An isoleucine ends the chain of the target, a galectin domain-containing protein from Rhizoctonia solani, and it lies in the binding site between a short helical stretch and a face of strands. The binder is a helical minibinder of 83 residues. All structures here are modeled, so every effect on binding is a prediction rather than a measurement.

Target: MYLLHPAIRLAINSMARPFTLQHGVSHAIEPSVGEYGTIQILSTCPPLDDGRDYTRIELKDDKKNTLLHMSFRPHQGFIAVNQKLNGKDWDYSKEVRVPFEENLPSRKLAKITISDRGDSYFIVFTDGPGLKYPKIPALVNKGASSIDYHIQDECPIFSELLSVRANVI

Starting binder: EPTDAQVERFRAYLRQVRKTLFDLIDKGQASQINATKRRRIKQQIADKARAIFGDSLKDADIRLIKRAANPLFDFLPGDILDN

Modelled complex:
Amino acid sequence: MYLLHPAIRLAINSMARPFTLQHGVSHAIEPSVGEYGTIQILSTCPPLDDGRDYTRIELKDDKKNTLLHMSFRPHQGFIAVNQKLNGKDWDYSKEVRVPFEENLPSRKLAKITISDRGDSYFIVFTDGPGLKYPKIPALVNKGASSIDYHIQDECPIFSELLSVRANVI
Amino acid sequence: EPTDAQVERFRAYLRQVRKTLFDLIDKGQASQINATKRRRIKQQIADKARAIFGDSLKDADIRLIKRAANPLFDFLPGDILDN
Repeated sequence: MYLLHPAIRLAINSMARPFTLQHGVSHAIEPSVGEYGTIQILSTCPPLDDGRDYTRIELKDDKKNTLLHMSFRPHQGFIAVNQKLNGKDWDYSKEVRVPFEENLPSRKLAKITISDRGDSYFIVFTDGPGLKYPKIPALVNKGASSIDYHIQDECPIFSELLSVRANVI
Repeated sequence: EPTDAQVERFRAYLRQVRKTLFDLIDKGQASQINATKRRRIKQQIADKARAIFGDSLKDADIRLIKRAANPLFDFLPGDILDN
């Protein structure tokens, strides 16, 4: 049996297969995405005008720490980003807010690209300039092993199904 | 036959490419990562693969490596990625 050259296999493996993420369901990310990896999340529609604030997308590690929490609040005018250890309360001093319209404009398909830089995430929303979000020390070196998608009050901001692509190096 | 050491050398190089791109982002120089620069980086990746793996890589393999390198740029803002 002919095998692909290891260099090709390495390059291909850094292009993890896409999967579909349904709201209300935690989807595994295998292998977990750590430093040098990325996660792309694609909606099939632009942000919906009648969507309710508090749609959220979260990345978690194998201990259920929330490595990245993104809360989408178009009516409040921002996207809120945070992190926390499992079993602890939110630390609102770690919350960062970015303008919703600048990052997720209403006339473009919504896209979120998350890069793990080791000590921070770099998050690019559709047209946004990118957000460098520092990790708390306890979460440095944790890999994202699951992703959750929640729609508030059955009034989605994004499509009911999201396409997710994860890659590792 | 390629060795584990050769594979790890190539992995380390791909990681260094990703880090270099992030350093440009941190310096506010993301616009330098244009289509011409991305083509040069893909060629550099192919050249590095040839240097590490030698004659075990065929010309068809080199073309596949260049295409497979495209996801290394997926983190860029959309206006930079438009080609």

That isoleucine is target I169. At the start, binder helix 1 runs past it toward target Y36, F122 and R117, while helix 3 lies against target I8, A11 and M15. Each variant alters the binder and is compared with the reference, the best design so far.

Binder P71, in helix 3, rests on target M15. Is predicted binding preserved in the P71F variant?

Result: Preserved and improved, so this variant becomes the reference. F71 keeps target M15 and also reaches S14 and I169. The larger ring probably covers nonpolar surface that proline leaves open.

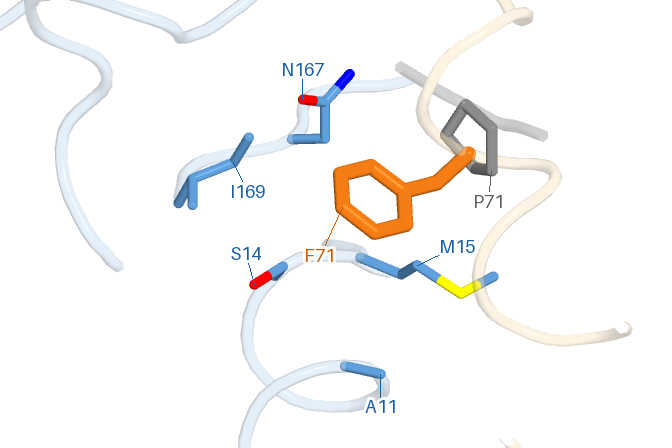
P71F, with the old side chain in gray, the new one in orange and target residues, including S14, M15 and I169, in blue. Only one of the repeated predictions is pictured each time, with dashes for its possible hydrogen bonds; only those that persist from model to model count as bonds in the text.

Binder D26, in helix 1, forms a salt bridge with target R117, while L64 and A68, in helix 3, touch target I8 and A11. Say whether D26N/L64R/A68E raises predicted binding.

Result: It doesn't; it lowers it sharply, and the reference stands. N26 hydrogen-bonds to target R117 and K132, R64 touches I8 and I12, and E68 stays on A11. Losing a charge pair and putting charges on nonpolar surface could both hurt, but the changes are not separated.

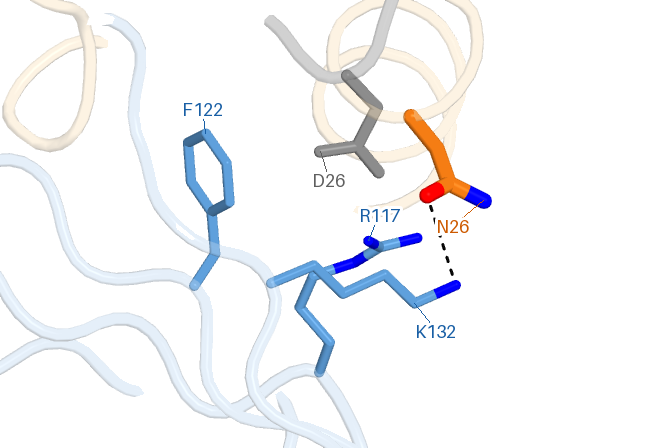
D26N beside target R117, F122 and K132.

Binder R18, in helix 1, lies on target Y36 and I169 and hydrogen-bonds to N167 and the Y36 backbone. In the binder's loops, S31 has no lasting contact, and D74 hydrogen-bonds to target Q40 and N167. Any predicted binding penalty from R18F/S31A/D74P?

Result: None; it's a bonus, and all three changes carry forward. F18 keeps target Y36 and I169, P74 settles on T38, Q40 and T113, and A31 stays clear. Nonpolar packing seems to outweigh the lost hydrogen bonds, though this variant alone cannot assign credit.

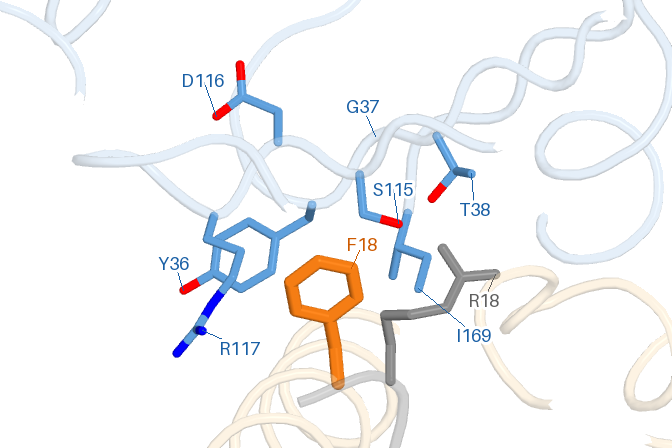
R18F with target Y36, T38, S115 and I169.

Binder L64 sits against target I8. Is predicted binding preserved in the L64F variant?

Result: No, it's reduced, and L64 stays. F64 reaches target L4, I8 and M15, but the binder shifts and its F10 loses target A7 and L10. The ring may be too bulky to fit without displacing helix 1.

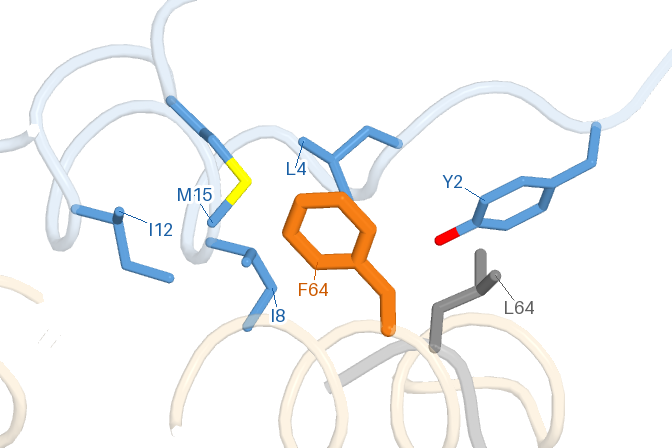
L64F among target L4, I8, I12 and M15.

Binder F75, in a loop, only grazes target T38, T113, S115 and V124. Say whether F75T raises predicted binding.

Result: It doesn't; it lowers it, so F75 is kept. T75 gains a hydrogen bond to target T113, but binder P74 comes off target T38 and Q40. Even a lightly touching ring may help position this loop.

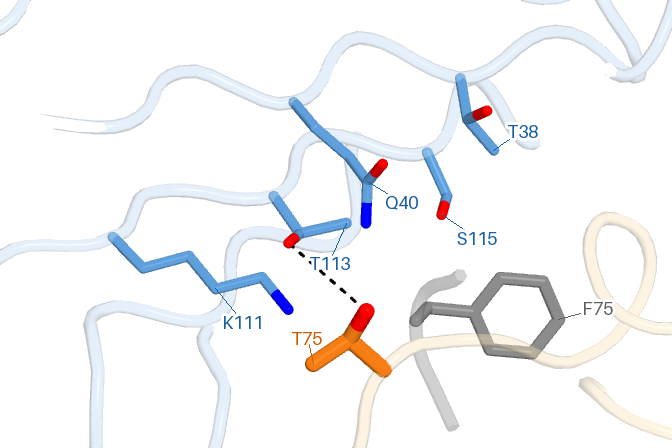
F75T near target T38, Q40, T113 and S115.

In the current reference, binder D26 forms salt bridges with both target R117 and K132. Any predicted binding penalty from D26V?

Result: Yes, a large one, and D26 remains. The variant has no reliable placement on the target. Valine cannot pair with either positive side chain, which suggests that these salt bridges anchor the end of helix 1.

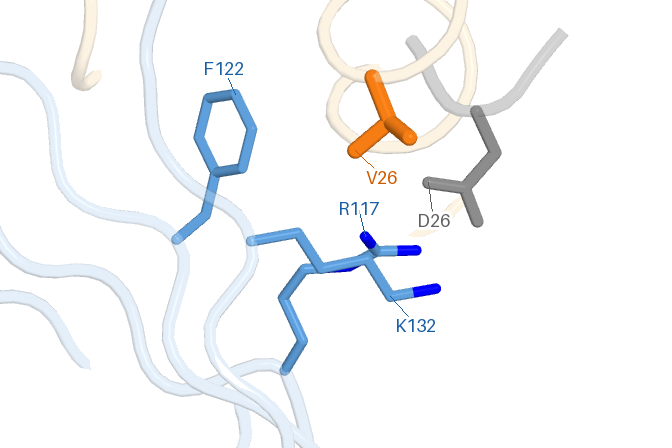
D26V facing target R117, F122 and K132.

Binder K66, in helix 3, makes no consistent contact with the target. Is predicted binding preserved in the K66L variant?

Result: No, it's greatly reduced, and K66 is retained. L66 makes no consistent contact either, so the interface contacts do not explain the loss.

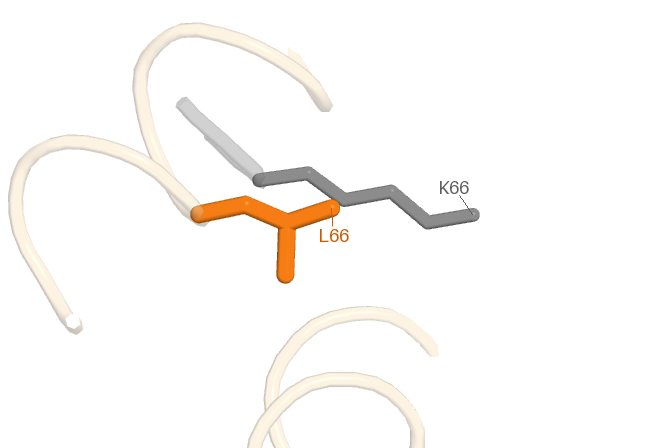
K66L, with no target residue near enough to be drawn.

Binder F18 lies against target Y36 and I169. Say whether F18R, which restores the starting residue, raises predicted binding.

Result: It doesn't; it lowers it, and F18 stays. R18 recovers its hydrogen bonds to target N167 and the Y36 backbone, but binder F22 loses target F122, and binder P74 loses target T38 and Q40. This single change supports phenylalanine here, perhaps because it lets its neighbors pack better.

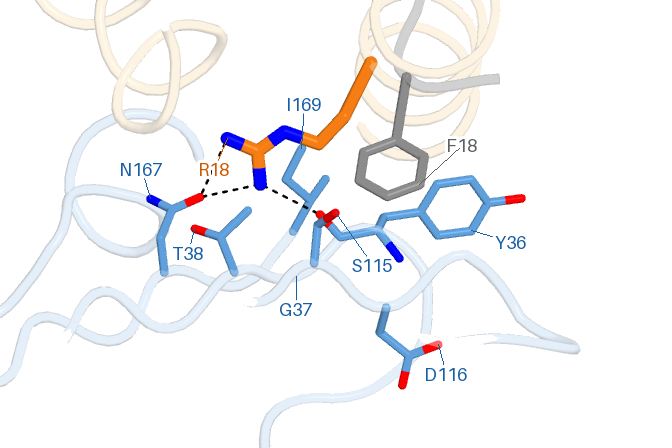
F18R with target Y36, T38, N167 and I169.

Binder F22, in helix 1, nestles against target S115, R117 and F122. Any predicted binding penalty from F22W?

Result: Yes, a penalty, so the reference holds. W22 touches the same target residues, while binder P74 loses target T38. The larger ring finds no new partner and may crowd a space that phenylalanine already fills.

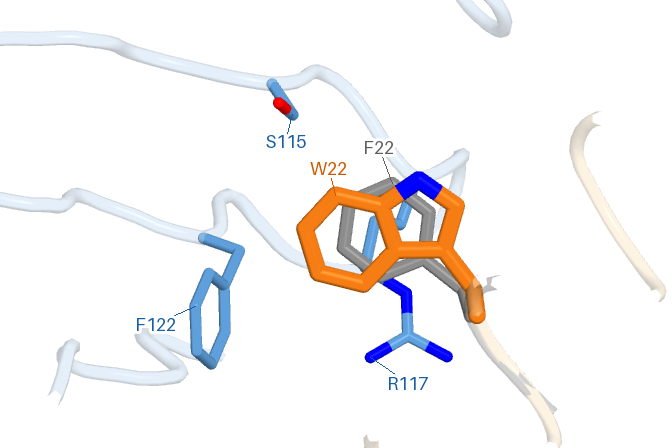
F22W against target S115, R117 and F122.

Binder R15, in helix 1, lies along target Y36 and I169 and hydrogen-bonds to the I169 backbone. Binder L57, in a loop, touches target H5, and binder F75 brushes the strands. Is predicted binding preserved in the R15I/L57R/F75M variant?

Result: No, it's greatly reduced, and none of the changes is kept. The model cannot place this binder with confidence. Isoleucine cannot make arginine's side-chain hydrogen bond, and arginine at 57 would bring charge to a packing contact, but any of the three could be responsible.

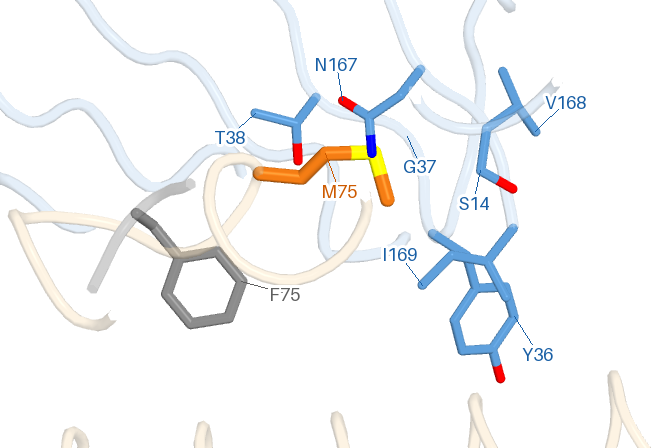
F75M, with the variant laid onto the earlier design's pose, near target Y36, T38, N167 and I169.

Binder I25, in helix 1, touches target F122, binder F71 touches target M15, and binder P74 covers target T38, Q40 and T113. Say whether I25Y/F71L/P74L raises predicted binding.

Result: It doesn't; it lowers it substantially, leaving the reference unchanged. Y25 and L71 keep the same partners, while L74 trades proline's packing for a backbone hydrogen bond to target Q40. A looser loop and a smaller side chain at 71 are plausible causes, though neither is tested alone.

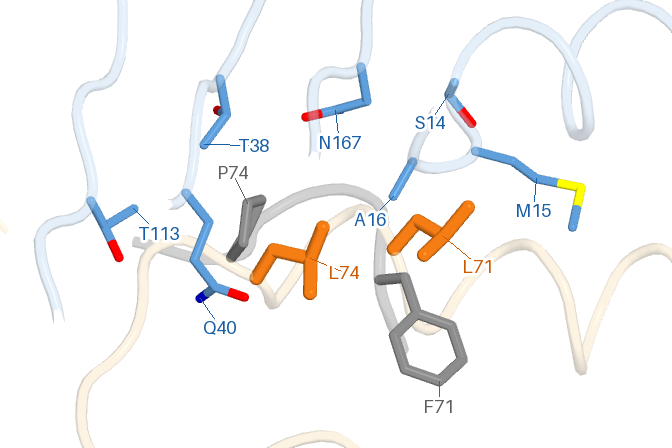
P74L and F71L with target M15, T38, Q40 and T113.

Binder F22 contacts target S115, R117 and F122. Binder F53, in helix 2, covers target H5 and A7, and binder D61, in helix 3, meets target I8. Any predicted binding penalty from F22E/F53T/D61M?

Result: Yes, a heavy one, and the variant is set aside. No dependable bound arrangement emerges. Removing aromatic rings from both ends of the interface probably costs too much packing, though the separate effects are unknown.

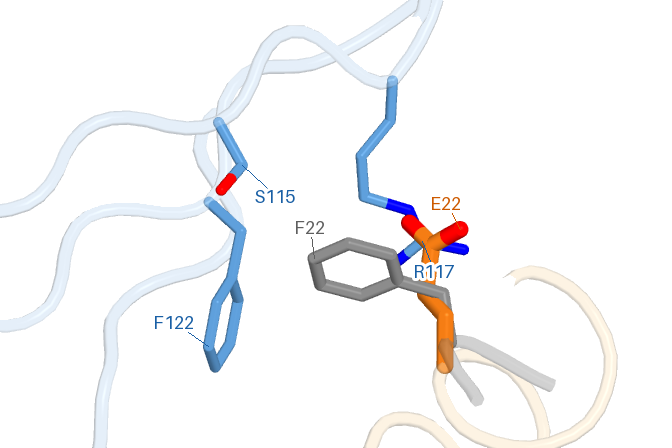
F22E, with the variant laid onto the earlier design's pose, beside target S115, R117 and F122.

Along binder helix 1, R15 and F18 share target Y36 and I169, and F22 meets target S115, R117 and F122. Is predicted binding preserved in the R15Y/F18W/F22Y variant?

Result: No, it falls steeply, and the reference stands. The binder's position on the target becomes uncertain. Three bulky rings on successive turns may overcrowd this face, and arginine's charge is gone as well.

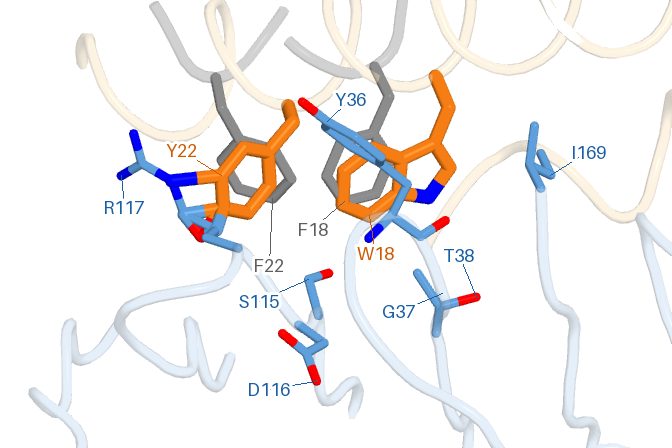
F18W and F22Y near target Y36, S115, R117 and I169.

Binder V17 in helix 1, G78 in helix 4 and N83 at the chain's end all lack stable target contacts. Say whether V17T/G78W/N83D raises predicted binding.

Result: It does, and this variant becomes the reference. W78 lies on target L42 and K111, while T17 and D83 remain out of contact. The binder shifts, bringing its F18 to target R117, its F71 to target N167 and its P74 to target F122, while its L14 leaves target L10. Tryptophan's new patch is a likely contributor, but it is not isolated from the other changes.

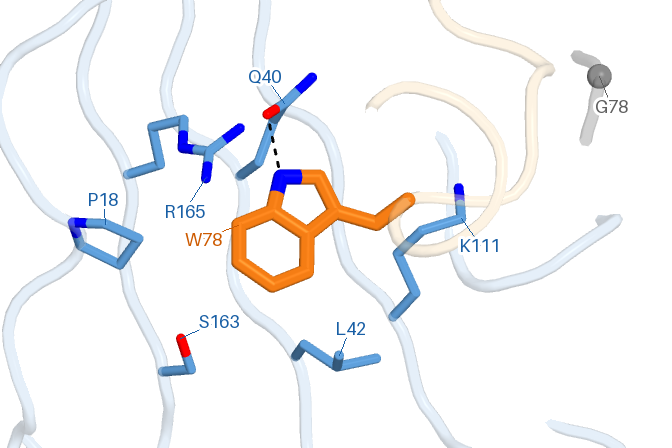
G78W, with the old binder laid onto the new pose, near target Q40, L42, K111 and R165.

Binder V7, in helix 1, now touches target L10 and A11. Binder D26 pairs with target R117 and K132, and binder F53 covers target H5 and A7. Any predicted binding penalty from V7F/D26N/F53R?

Result: Yes, a severe one, so nothing carries forward. The model settles on no trustworthy complex. Losing the charge at 26 fits the earlier drops at that position, though added bulk at 7 and the lost ring at 53 may also matter.

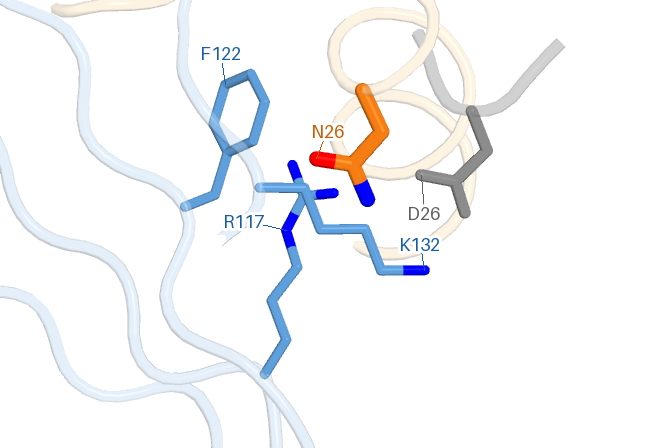
D26N next to target R117, F122 and K132.

Binder R15 holds target Y36 and I169, binder F71 lies on target N167 and I169, and binder W78 covers target L42 and K111. Is predicted binding preserved in the R15K/F71R/W78G variant?

Result: No, it's reduced, and the reference is kept. The binder shifts, K15 keeps the packing but loses the hydrogen bond to target I169, and G78 makes no lasting contact. R71 hydrogen-bonds to target N167 through backbone but sits close to the like-charged R165. Repulsion and lost contacts may each contribute.

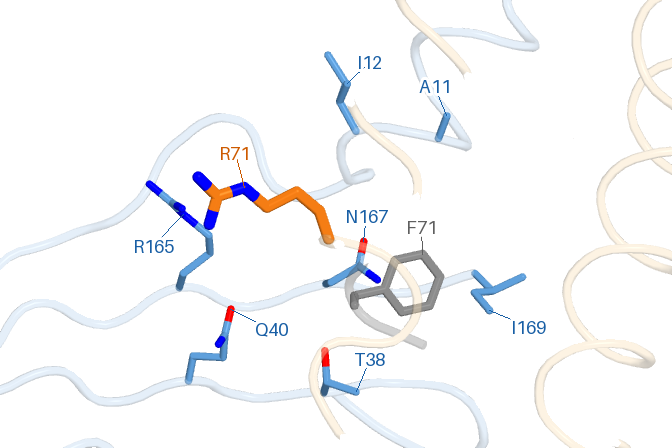
F71R with target R165, N167 and I169.

Binder L14, in helix 1, touches target I12 and I169, binder R15 holds target Y36 and I169, and binder F75 now spans target F122, V124 and P129. Say whether L14M/R15I/F75L raises predicted binding.

Result: It doesn't; it lowers it markedly, and the changes are dropped. M14 only skims target S14 and I169, I15 keeps just Y36, and L75 just V124. Binder D82 also loses its salt bridge to target R165. Thinner contact at all three positions probably adds up.

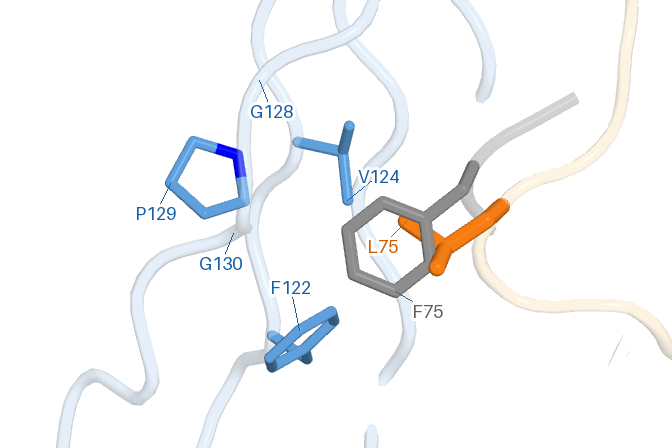
F75L beside target F122, V124 and P129.

The best design overall is the V17T/G78W/N83D variant, which also carries P71F and R18F/S31A/D74P. Its modeled interface is confident, and it is predicted to bind far better than the starting binder.

Final binder: EPTDAQVERFRAYLRQTFKTLFDLIDKGQAAQINATKRRRIKQQIADKARAIFGDSLKDADIRLIKRAANFLFPFLPWDILDD

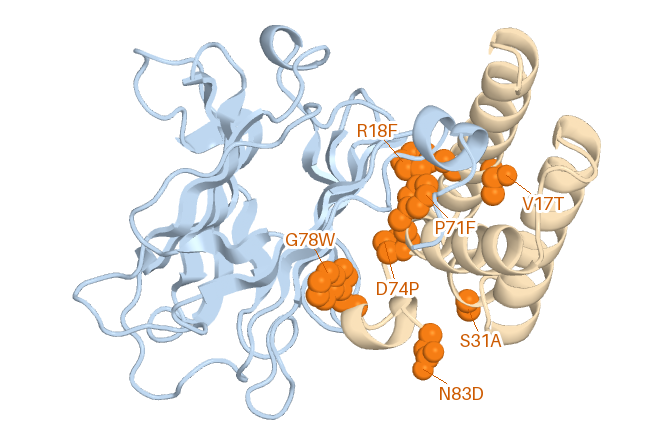
The final complex, with the target in pale blue, the binder in pale orange and side chains that differ from the start as orange spheres.

For this target, the predictions favor a broad nonpolar interface with a few well-placed charges. Single changes support aspartate at binder position 26, facing target R117 and K132, and phenylalanine at binder positions 18, 22, 71 and 75, which together cover the target from I169 and Y36 across to F122 and V124. They also favor leucine over phenylalanine at 64, against the target's N-terminal stretch.

Evidence from combined changes is less certain. It favors binder R15 for its hydrogen bond to the backbone of target I169, binder F53 on target H5 and A7, binder P74 over the strands, and binder W78 on target L42 and K111.

The predictions argue against neutralizing binder D26, enlarging the side chains at 22 or 64, and trading the rings at 18 or 75 for hydrogen bonds. A positive charge beside target R165 is also suspect. Even a residue away from the interface deserves care, since replacing binder K66 with leucine carries a large predicted cost.